A tryptophan lies among the short helices and glycine-containing loops that form this site on the target, a vWA domain-containing protein from Streptosporangiales. A 79-residue minibinder meets it with two helices.

Target sequence: MQPDYESEYDERAGQGDGGTVAGLPTYLVLDSSGSMKPFEALLNKTLTEVVDTVYASPKVSDFIRLSIVSFNTSPHLILPMIDIAELTGLPEVTCGGMTSYGAMFELLRERIEQDIADLSAKGVRAYRPVVFLLTDGIPSDGGTWLSSYQALRDPGWRPRPDIISYGFGDASDTVLEKVSTLAAYIAKTGNEEQNKTALSEALKSVLNSLVASAEAQQIQVPQHVEGYTSVPLVYVD

Starting binder sequence: MTLKEEEKRLKNKIADIEPILEDLAKMIKEAEDNGDDEEAKAFKEEYKFFKESLKITKKELKEVEEEIADDDDDDDDDD

Co-folded model of the target and the binder:
Amino acid sequence: MQPDYESEYDERAGQGDGGTVAGLPTYLVLDSSGSMKPFEALLNKTLTEVVDTVYASPKVSDFIRLSIVSFNTSPHLILPMIDIAELTGLPEVTCGGMTSYGAMFELLRERIEQDIADLSAKGVRAYRPVVFLLTDGIPSDGGTWLSSYQALRDPGWRPRPDIISYGFGDASDTVLEKVSTLAAYIAKTGNEEQNKTALSEALKSVLNSLVASAEAQQIQVPQHVEGYTSVPLVYVD
Amino acid sequence: MTLKEEEKRLKNKIADIEPILEDLAKMIKEAEDNGDDEEAKAFKEEYKFFKESLKITKKELKEVEEEIADDDDDDDDDD
Repeated sequence: MQPDYESEYDERAGQGDGGTVAGLPTYLVLDSSGSMKPFEALLNKTLTEVVDTVYASPKVSDFIRLSIVSFNTSPHLILPMIDIAELTGLPEVTCGGMTSYGAMFELLRERIEQDIADLSAKGVRAYRPVVFLLTDGIPSDGGTWLSSYQALRDPGWRPRPDIISYGFGDASDTVLEKVSTLAAYIAKTGNEEQNKTALSEALKSVLNSLVASAEAQQIQVPQHVEGYTSVPLVYVD
Repeated sequence: MTLKEEEKRLKNKIADIEPILEDLAKMIKEAEDNGDDEEAKAFKEEYKFFKESLKITKKELKEVEEEIADDDDDDDDDD
């Protein structure tokens, strides 16, 4: 008899839900600002590996509903949340420009709203979405992004995402502490080789989390990320 | 990390937080002027968060700068 953890599902999803397939809406959000230019080739190669690994297994791709967003001066939808049969390849991420957090959070809110509706129409019962944010810098838009962040995290908005962040280079542990809900990781890096290693380890951690989450049928937050230190969150208040 | 590297890191962190506080102050005032008390309250909580981070960072920087000054003055104590 396979254990059936319906009690946890039923408590979270409500009773009488006819949804037969659960899914985790997952947003990989990548800083592609000008400081990321030296890592552009590595980023694109590793993104291809993440996508290929997720879609290589129906068990993973049926549960992990992946979308990829890059952002610099503006956000870019690199991979819309599509079925495996529709996947034909990825546009390349081009690095340059600023690090606009506000526009990125606005796009995420719009995409999550649309994607949850689309998943519901397909009979997929969506878990709370998760965002994996990777960045090597600070917001270039001062504090004005906080308005868009508050809209994204509005307690009255049911599909508000959880956020796991990875920062290296010039990333701000204060900003990551503010935006992250499940975990935040910071790597204190000072040169290009250290930055490349930190980027690779972050994307490896994301991939391992996605595979583990599909196996467990619920989000599996990374517990340790090589080369990173965990940023304490919120609970000191 | 050397003391000078830590000093630079802390100065950069202060420079990163200060624009956020400036924008939050404006956003709080705008929300109050519009009568949006819930929005103003939310931005005030954000302001408190970044203000506390700034306060802690400035304290850390002062401590590091005192250690640097002690090292610079102390080359002959042990003749």

All structures here are modelled, and every stated effect on binding comes from a calculated score rather than an experiment. Mutations are always in the binder, and each mutant is compared with the parent sequence, the best design so far.

## Mutant 1

Problem: Lys13, in the binder's first helix, forms a salt bridge with target Asp173. What does Lys13→His do?

Solution: Predicted affinity is lower, so the parent stays. His13 hydrogen-bonds to target Thr174 and rests against it, as Ser53 now also does. In this setting, those contacts apparently do not repay the lost salt bridge.

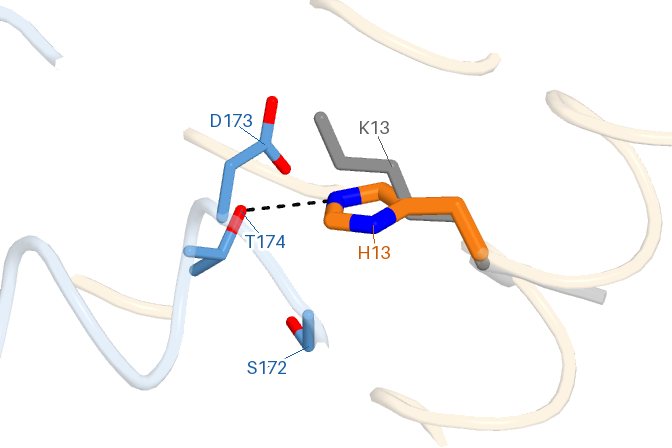
Lys13→His beside target Ser172, Asp173 and Thr174, with the old side chain gray, the new one orange and target residues blue. Here and below, any dashes link polar atoms that lie close in one sampled model; a bond that most other predictions lack is treated as absent in the text.

## Mutant 2

Problem: Glu46, in the second helix, lies against target Leu146 and Lys178, hydrogen-bonds to Gln150 and forms a salt bridge with Lys178. How does Glu46→Asp fare?

Solution: It is predicted to be advantageous and becomes the parent. Asp46 gives up the packing but keeps the hydrogen bond and salt bridge. The shorter side chain may hold its carboxylate in place with less loss of flexibility.

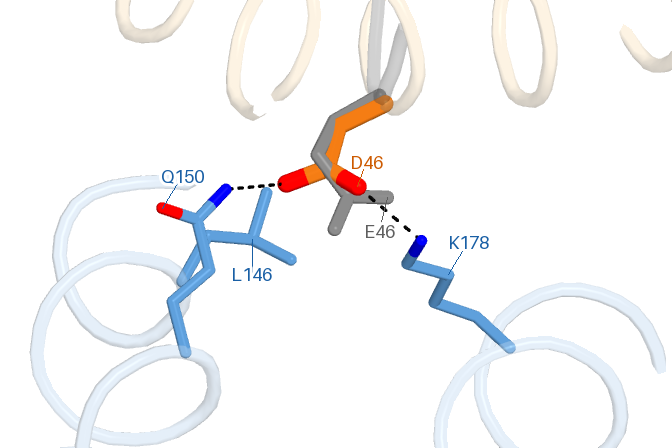
Glu46→Asp with target Leu146, Gln150 and Lys178.

## Mutant 3

Problem: Pro19 grazes target Gly143, Leu24 sits against target Leu146, and Asp46 pairs with target Gln150 and Lys178. What follows from Pro19→Val + Leu24→Gln + Asp46→Asn?

Solution: Predicted affinity is far lower, and the binder docks differently. Val19 has no lasting contact, Gln24 brushes target Ile138, and Asn46 hydrogen-bonds to the backbone of target Pro139. Losing a hydrophobic contact and a charge together may release the original arrangement.

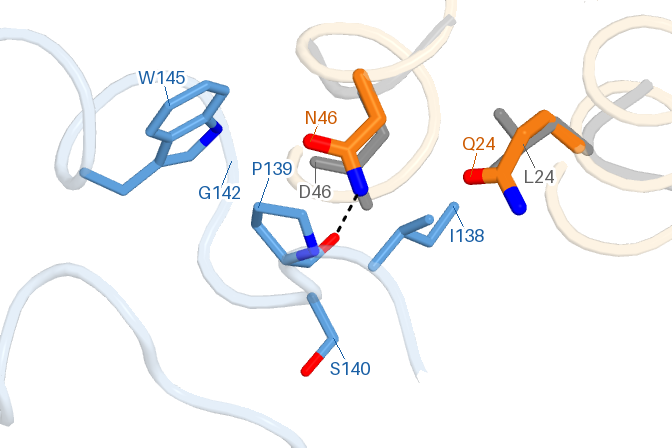
Asp46→Asn and Leu24→Gln near target Ile138, Pro139 and Trp145, with the old binder laid onto the new pose.

## Mutant 4

Problem: Arg9 rests against the like-charged target Lys188. Asp23 touches target Gly143 and Thr144, hydrogen-bonding to the glycine's backbone, and Asp46 bonds to target Gln150 and Lys178. What about Arg9→Leu + Asp23→Ala + Asp46→Ser?

Solution: The predicted effect is strongly negative, and no reliable binding arrangement emerges. Removing both carboxylates may outweigh any relief from charge repulsion.

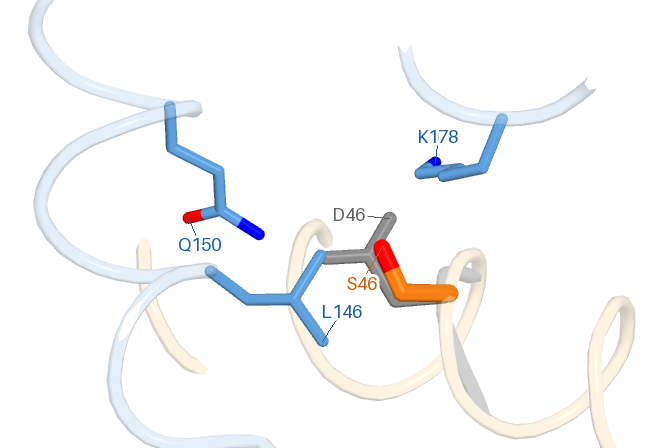
Asp46→Ser on the parent's pose, with target Leu146, Gln150 and Lys178.

## Mutant 5

Problem: Lys13 pairs with target Asp173, Asp16 leans on target Ile138, and Ser53 in the second helix hydrogen-bonds to target Thr174. How does Lys13→His + Asp16→Asn + Ser53→Gly compare?

Solution: This mutant is superior by the score, and all three mutations carry forward. His13 hydrogen-bonds to the backbone of target Asp170 and Ala171 and lies against Ser172. Asn16 keeps target Ile138 and adds a hydrogen bond to the Pro139 backbone, while Gly53 hardly reaches Thr174.

Elsewhere, binder Met1 meets target Thr189, Glu6 forms a salt bridge with target Lys188, and Arg9 bonds to the target Ala171 backbone, though Asp23 loses target Thr144. The first helix seems to fit the target's loops more closely. No single mutation can be credited, but the contrast with mutant 1 suggests that the effect of His13 depends on its surroundings.

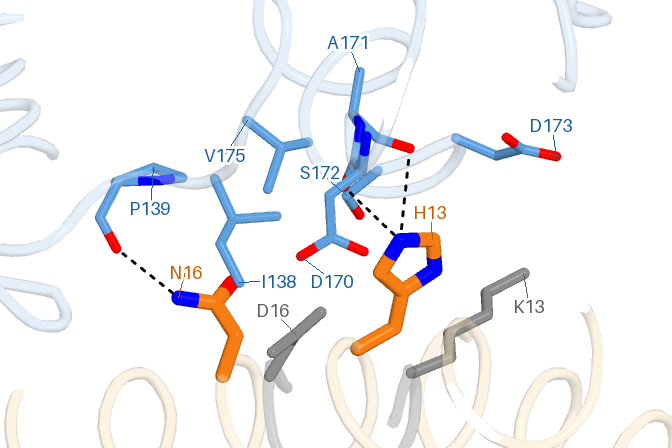
Lys13→His and Asp16→Asn with target Ile138, Pro139, Asp170, Ala171 and Ser172.

## Mutant 6

Problem: Arg9 now bonds to the backbone of target Gly169 and Ala171 and pairs with Asp173, still near Lys188. Ala42 skims target Gln150, and Glu52 has no regular partner. What does Arg9→Met + Ala42→Asn + Glu52→Arg do?

Solution: It is a far poorer predicted binder, with no dependable placement. Methionine cannot reproduce arginine's charge or hydrogen bonds, a plausible cause that is not tested alone.

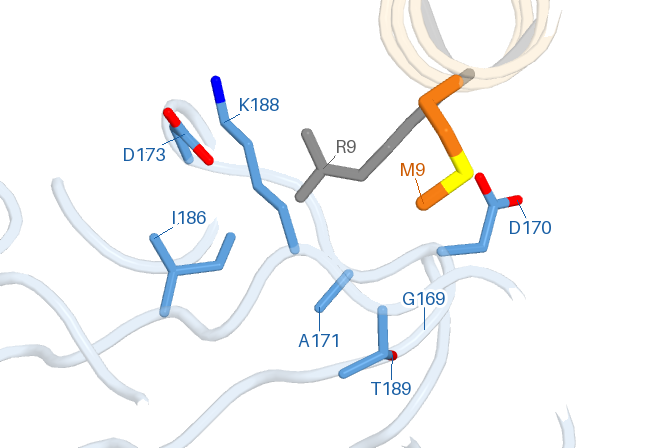
Arg9→Met on the parent's pose, with target Gly169, Ala171, Asp173 and Lys188.

## Mutant 7

Problem: Glu6 pairs with target Lys188, Ile20 covers target Gly143, and Ala42 just reaches target Gln150. How does Glu6→Asp + Ile20→His + Ala42→Arg fare?

Solution: The combination is predicted to be severely damaging, leaving the docking uncertain. Aspartate may fall short of the lysine, and a polar ring may sit badly against the glycine.

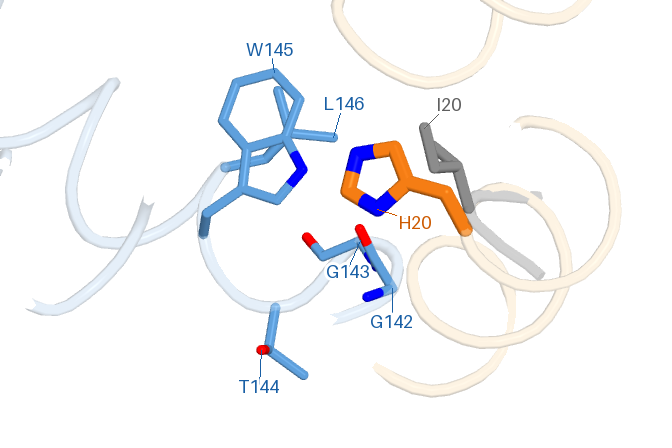
Ile20→His on the parent's pose, with target Gly142, Gly143 and Trp145.

## Mutant 8

Problem: Glu6 forms its salt bridge with target Lys188, Asp23 bonds to the target Gly143 backbone, and Ala42 grazes target Gln150. What results from Glu6→Arg + Asp23→Glu + Ala42→Ser?

Solution: Predicted affinity is much lower, and the model cannot place the binder with confidence. Arg6 would set a positive charge opposite the lysine, while Glu23 might overshoot its backbone partner.

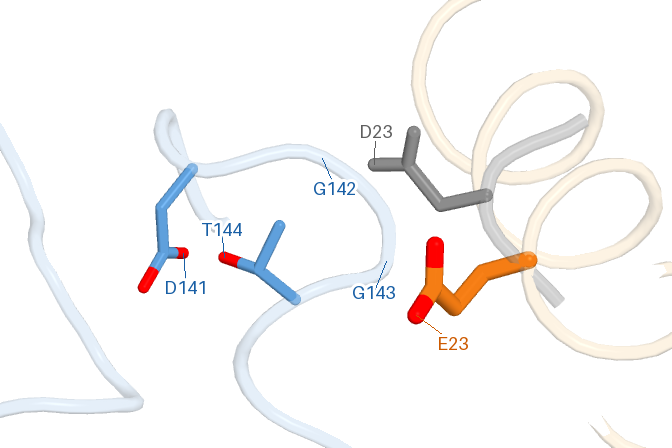
Asp23→Glu with target Asp141, Gly142, Gly143 and Thr144.

## Mutant 9

Problem: Phe49, in the second helix, lies across target Thr174, Glu177 and Lys178. Glu6 pairs with target Lys188, and Ala42 brushes target Gln150. What about Glu6→Ser + Ala42→Phe + Phe49→Trp?

Solution: The mutant is greatly inferior by the score, with no trustworthy complex. Serine cannot form the salt bridge, and Phe42 may crowd the interface edge, but these effects cannot be separated.

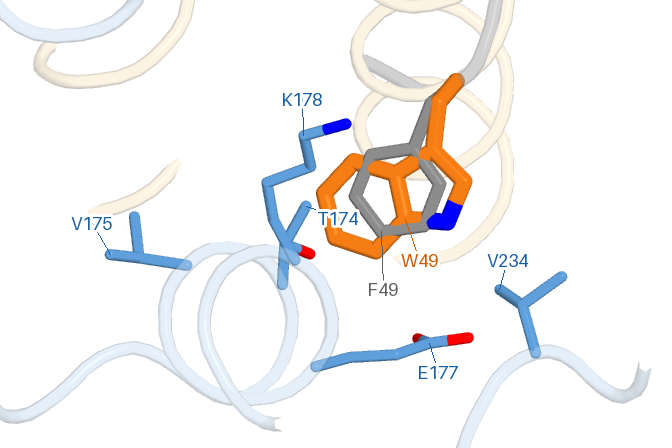
Phe49→Trp on the parent's pose, with target Thr174, Glu177 and Lys178.

## Mutant 10

Problem: Asp23 bonds to target Gly143, and Asp46 to target Gln150 and Lys178. Phe50 nestles among target Trp145, Leu146, Thr174 and Lys178. How does Asp23→Glu + Asp46→Glu + Phe50→Ser compare?

Solution: The predicted effect is heavily negative, and the binder's position becomes unclear. Serine would leave the hydrophobic patch largely uncovered, and the mutant also undoes the earlier gain at position 46.

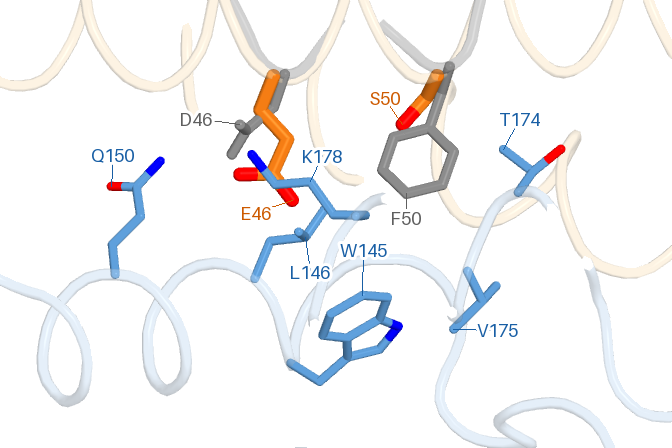
Phe50→Ser and Asp46→Glu on the parent's pose, with target Trp145, Leu146, Gln150 and Lys178.

## Mutant 11

Problem: Phe49 rests on target Thr174, Glu177 and Lys178. What does Phe49→Trp do alone?

Solution: It is predicted to be tolerated, scoring about level with the parent, which stays. Trp49 lies on target Glu177 and Lys178 and hydrogen-bonds to the Thr174 backbone. Binder Glu5, Asn12 and Phe50 gain contacts with target Gly190, Asp170 and Val175, respectively, without clear benefit. Either ring seems to fit, so mutant 9's loss probably involves its other mutations.

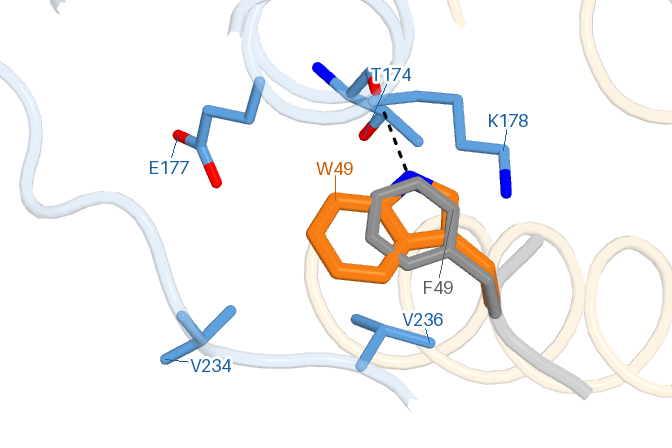
Phe49→Trp with target Thr174, Glu177, Lys178 and Val234.

## Mutant 12

Problem: Ala42, in the second helix, makes only glancing contact with target Gln150. How does Ala42→Asn fare?

Solution: Predicted affinity is essentially unchanged, and Ala42 is kept. Asn42 is just as peripheral, which points to the other mutations as the source of mutant 6's loss.

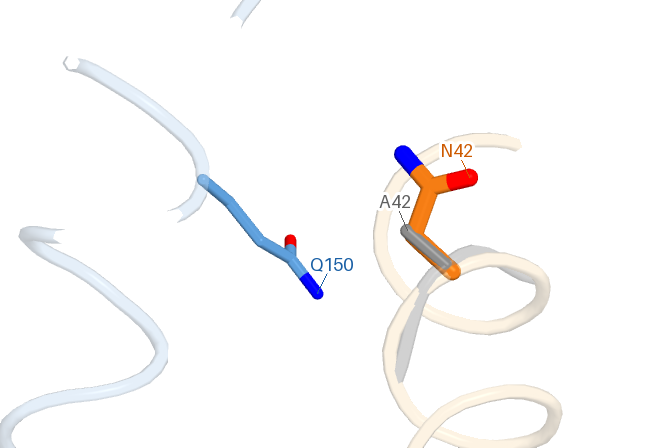
Ala42→Asn beside target Gln150.

## Mutant 13

Problem: Ile17, in the first helix, sits against target Thr174. What follows from Ile17→His?

Solution: The predicted effect is about neutral, so the parent stands. His17 keeps the contact, and binder Asp23 regains target Thr144. The partly polar threonine appears to accept either neighbour.

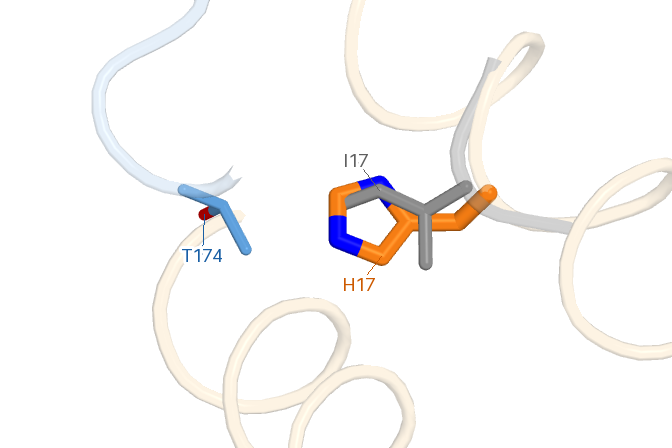
Ile17→His beside target Thr174.

## Mutant 14

Problem: Asn12 skims target Ile138 and Asp170, Ile20 covers target Gly143, and Leu24 meets target Leu146. What about Asn12→Trp + Ile20→Val + Leu24→Ile?

Solution: This is a much poorer predicted binder, lacking a reliable docking. The changes at 20 and 24 preserve hydrophobicity but alter shape, and Trp12 adds considerable bulk. Any of them could spoil a close fit.

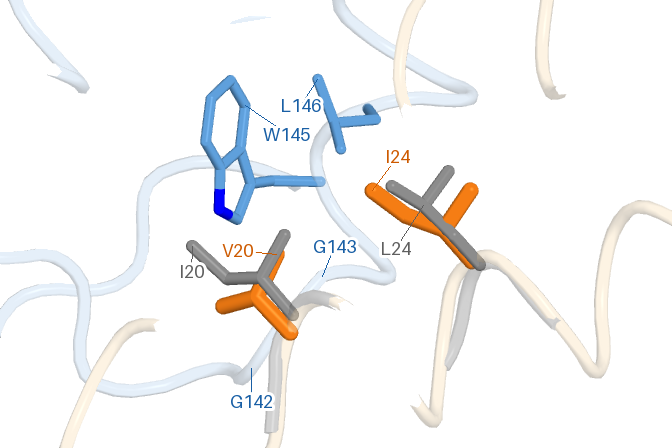
Ile20→Val and Leu24→Ile on the parent's pose, with target Gly143, Trp145 and Leu146.

## Mutant 15

Problem: Asn16 leans on target Ile138 and hydrogen-bonds to the Pro139 backbone. What does Asn16→Lys do?

Solution: This single mutation is predicted to be highly damaging, and no convincing complex forms. Aspartate and asparagine both sit here in modelled complexes, so the loop probably needs a compact side chain and cannot accommodate lysine's length or positive charge.

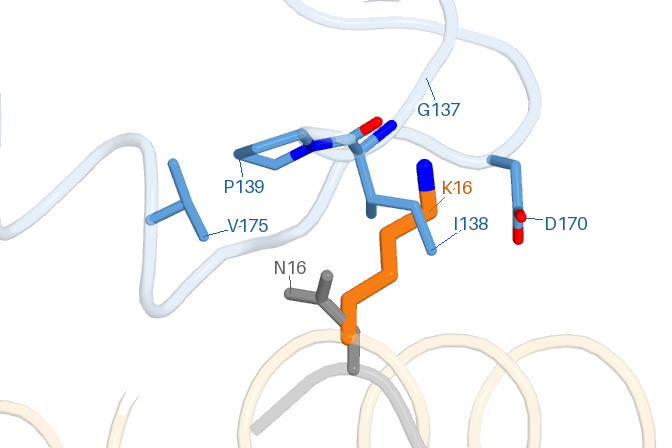
Asn16→Lys on the parent's pose, with target Ile138, Pro139 and Asp170.

## Mutant 16

Problem: Ile20 lies on target Gly143, Ala42 grazes target Gln150, and Phe50 fills the patch around target Trp145 and Leu146. How does Ile20→Thr + Ala42→Tyr + Phe50→Leu compare?

Solution: By the score it is far inferior, and its placement is doubtful. Thr20 and Leu50 both offer less nonpolar surface, which may loosen the central packing, though Tyr42 could also contribute.

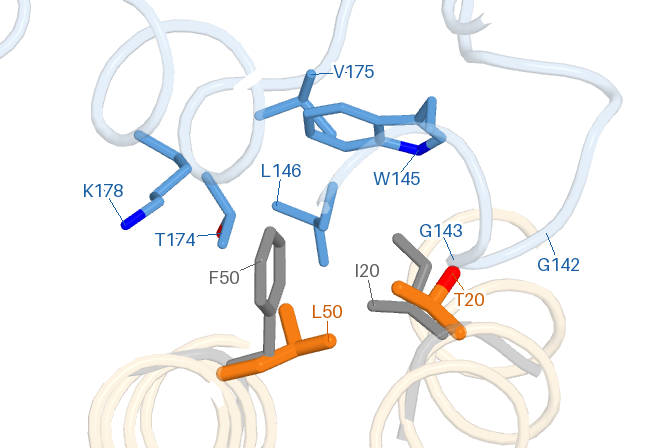
Phe50→Leu and Ile20→Thr on the parent's pose, with target Gly143, Trp145, Leu146 and Thr174.

## Mutant 17

Problem: Asn12, in the first helix, only brushes target Ile138 and Asp170. What results from Asn12→Ala?

Solution: Predicted affinity stays about the same, and the parent is retained. Ala12 still grazes target Ile138, suggesting that the amide contributes little.

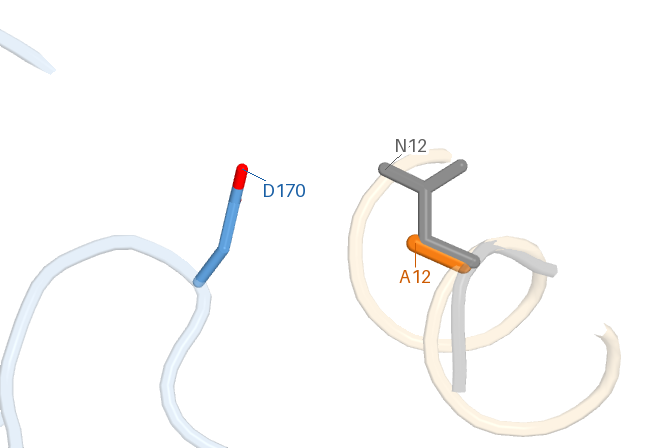
Asn12→Ala near target Asp170.

## Mutant 18

Problem: Arg9 and His13 grip the target loop from Gly169 to Ser172, and Arg9 also pairs with target Asp173. Phe49 covers target Thr174, Glu177 and Lys178. How does Arg9→Lys + His13→Asp + Phe49→Thr fare?

Solution: Predicted affinity is far lower, with no credible arrangement. Lysine lacks arginine's forked hydrogen-bonding group, Asp13 would face acidic target residues, and Thr49 removes an aromatic surface. All three may contribute.

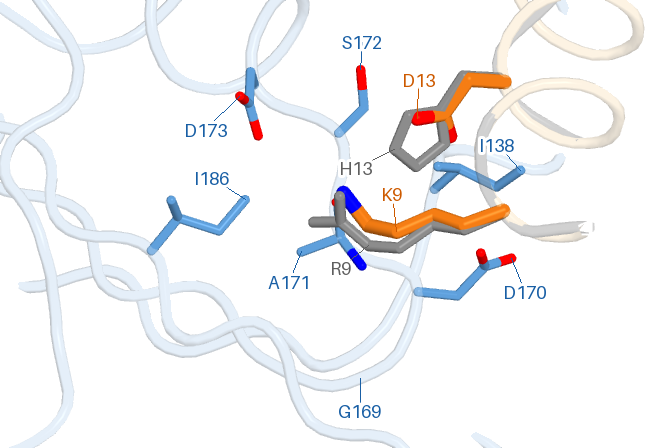
Arg9→Lys and His13→Asp on the parent's pose, with target Gly169, Asp170, Ala171 and Asp173.

## What this target wants

The best design is mutant 5, carrying Lys13→His + Asp16→Asn + Glu46→Asp + Ser53→Gly. It is a far better predicted binder than the start, and its interface is modelled with confidence.

Final binder sequence: MTLKEEEKRLKNHIANIEPILEDLAKMIKEAEDNGDDEEAKAFKEDYKFFKEGLKITKKELKEVEEEIADDDDDDDDDD

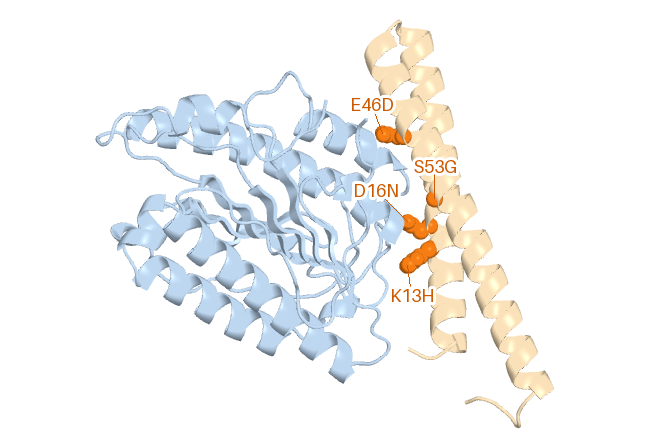
The final complex, with the target pale blue, the binder pale orange and side chains that differ from the start as orange spheres.

The predictions favor a hydrophobic centre with polar contacts around it. Binder Phe50 and Leu24 cover the target's Trp145 and Leu146 patch, Ile20 lies on target Gly143, and Met27 and Phe43 meet target Ser147. At position 49, either phenylalanine or tryptophan suits target Glu177 and Lys178.

Around this centre, the predictions favor aspartate over glutamate at 46, facing target Gln150 and Lys178. They also favor His13 and Asn16, accompanied by Gly53, bonding to the backbone of the target's loops. Arg9 holds target Gly169, Ala171 and Asp173, Glu6 pairs with target Lys188, and Asp23 bonds to target Gly143. Ala12, His17 and Asn42 are each predicted to be tolerated.

The clearest thing to avoid is lysine at 16. Changes at 6, 9, 20, 23, 24 and 50 also accompany large predicted losses, but only in combinations, so keeping those residues is a reasonable precaution rather than a demonstrated need for each.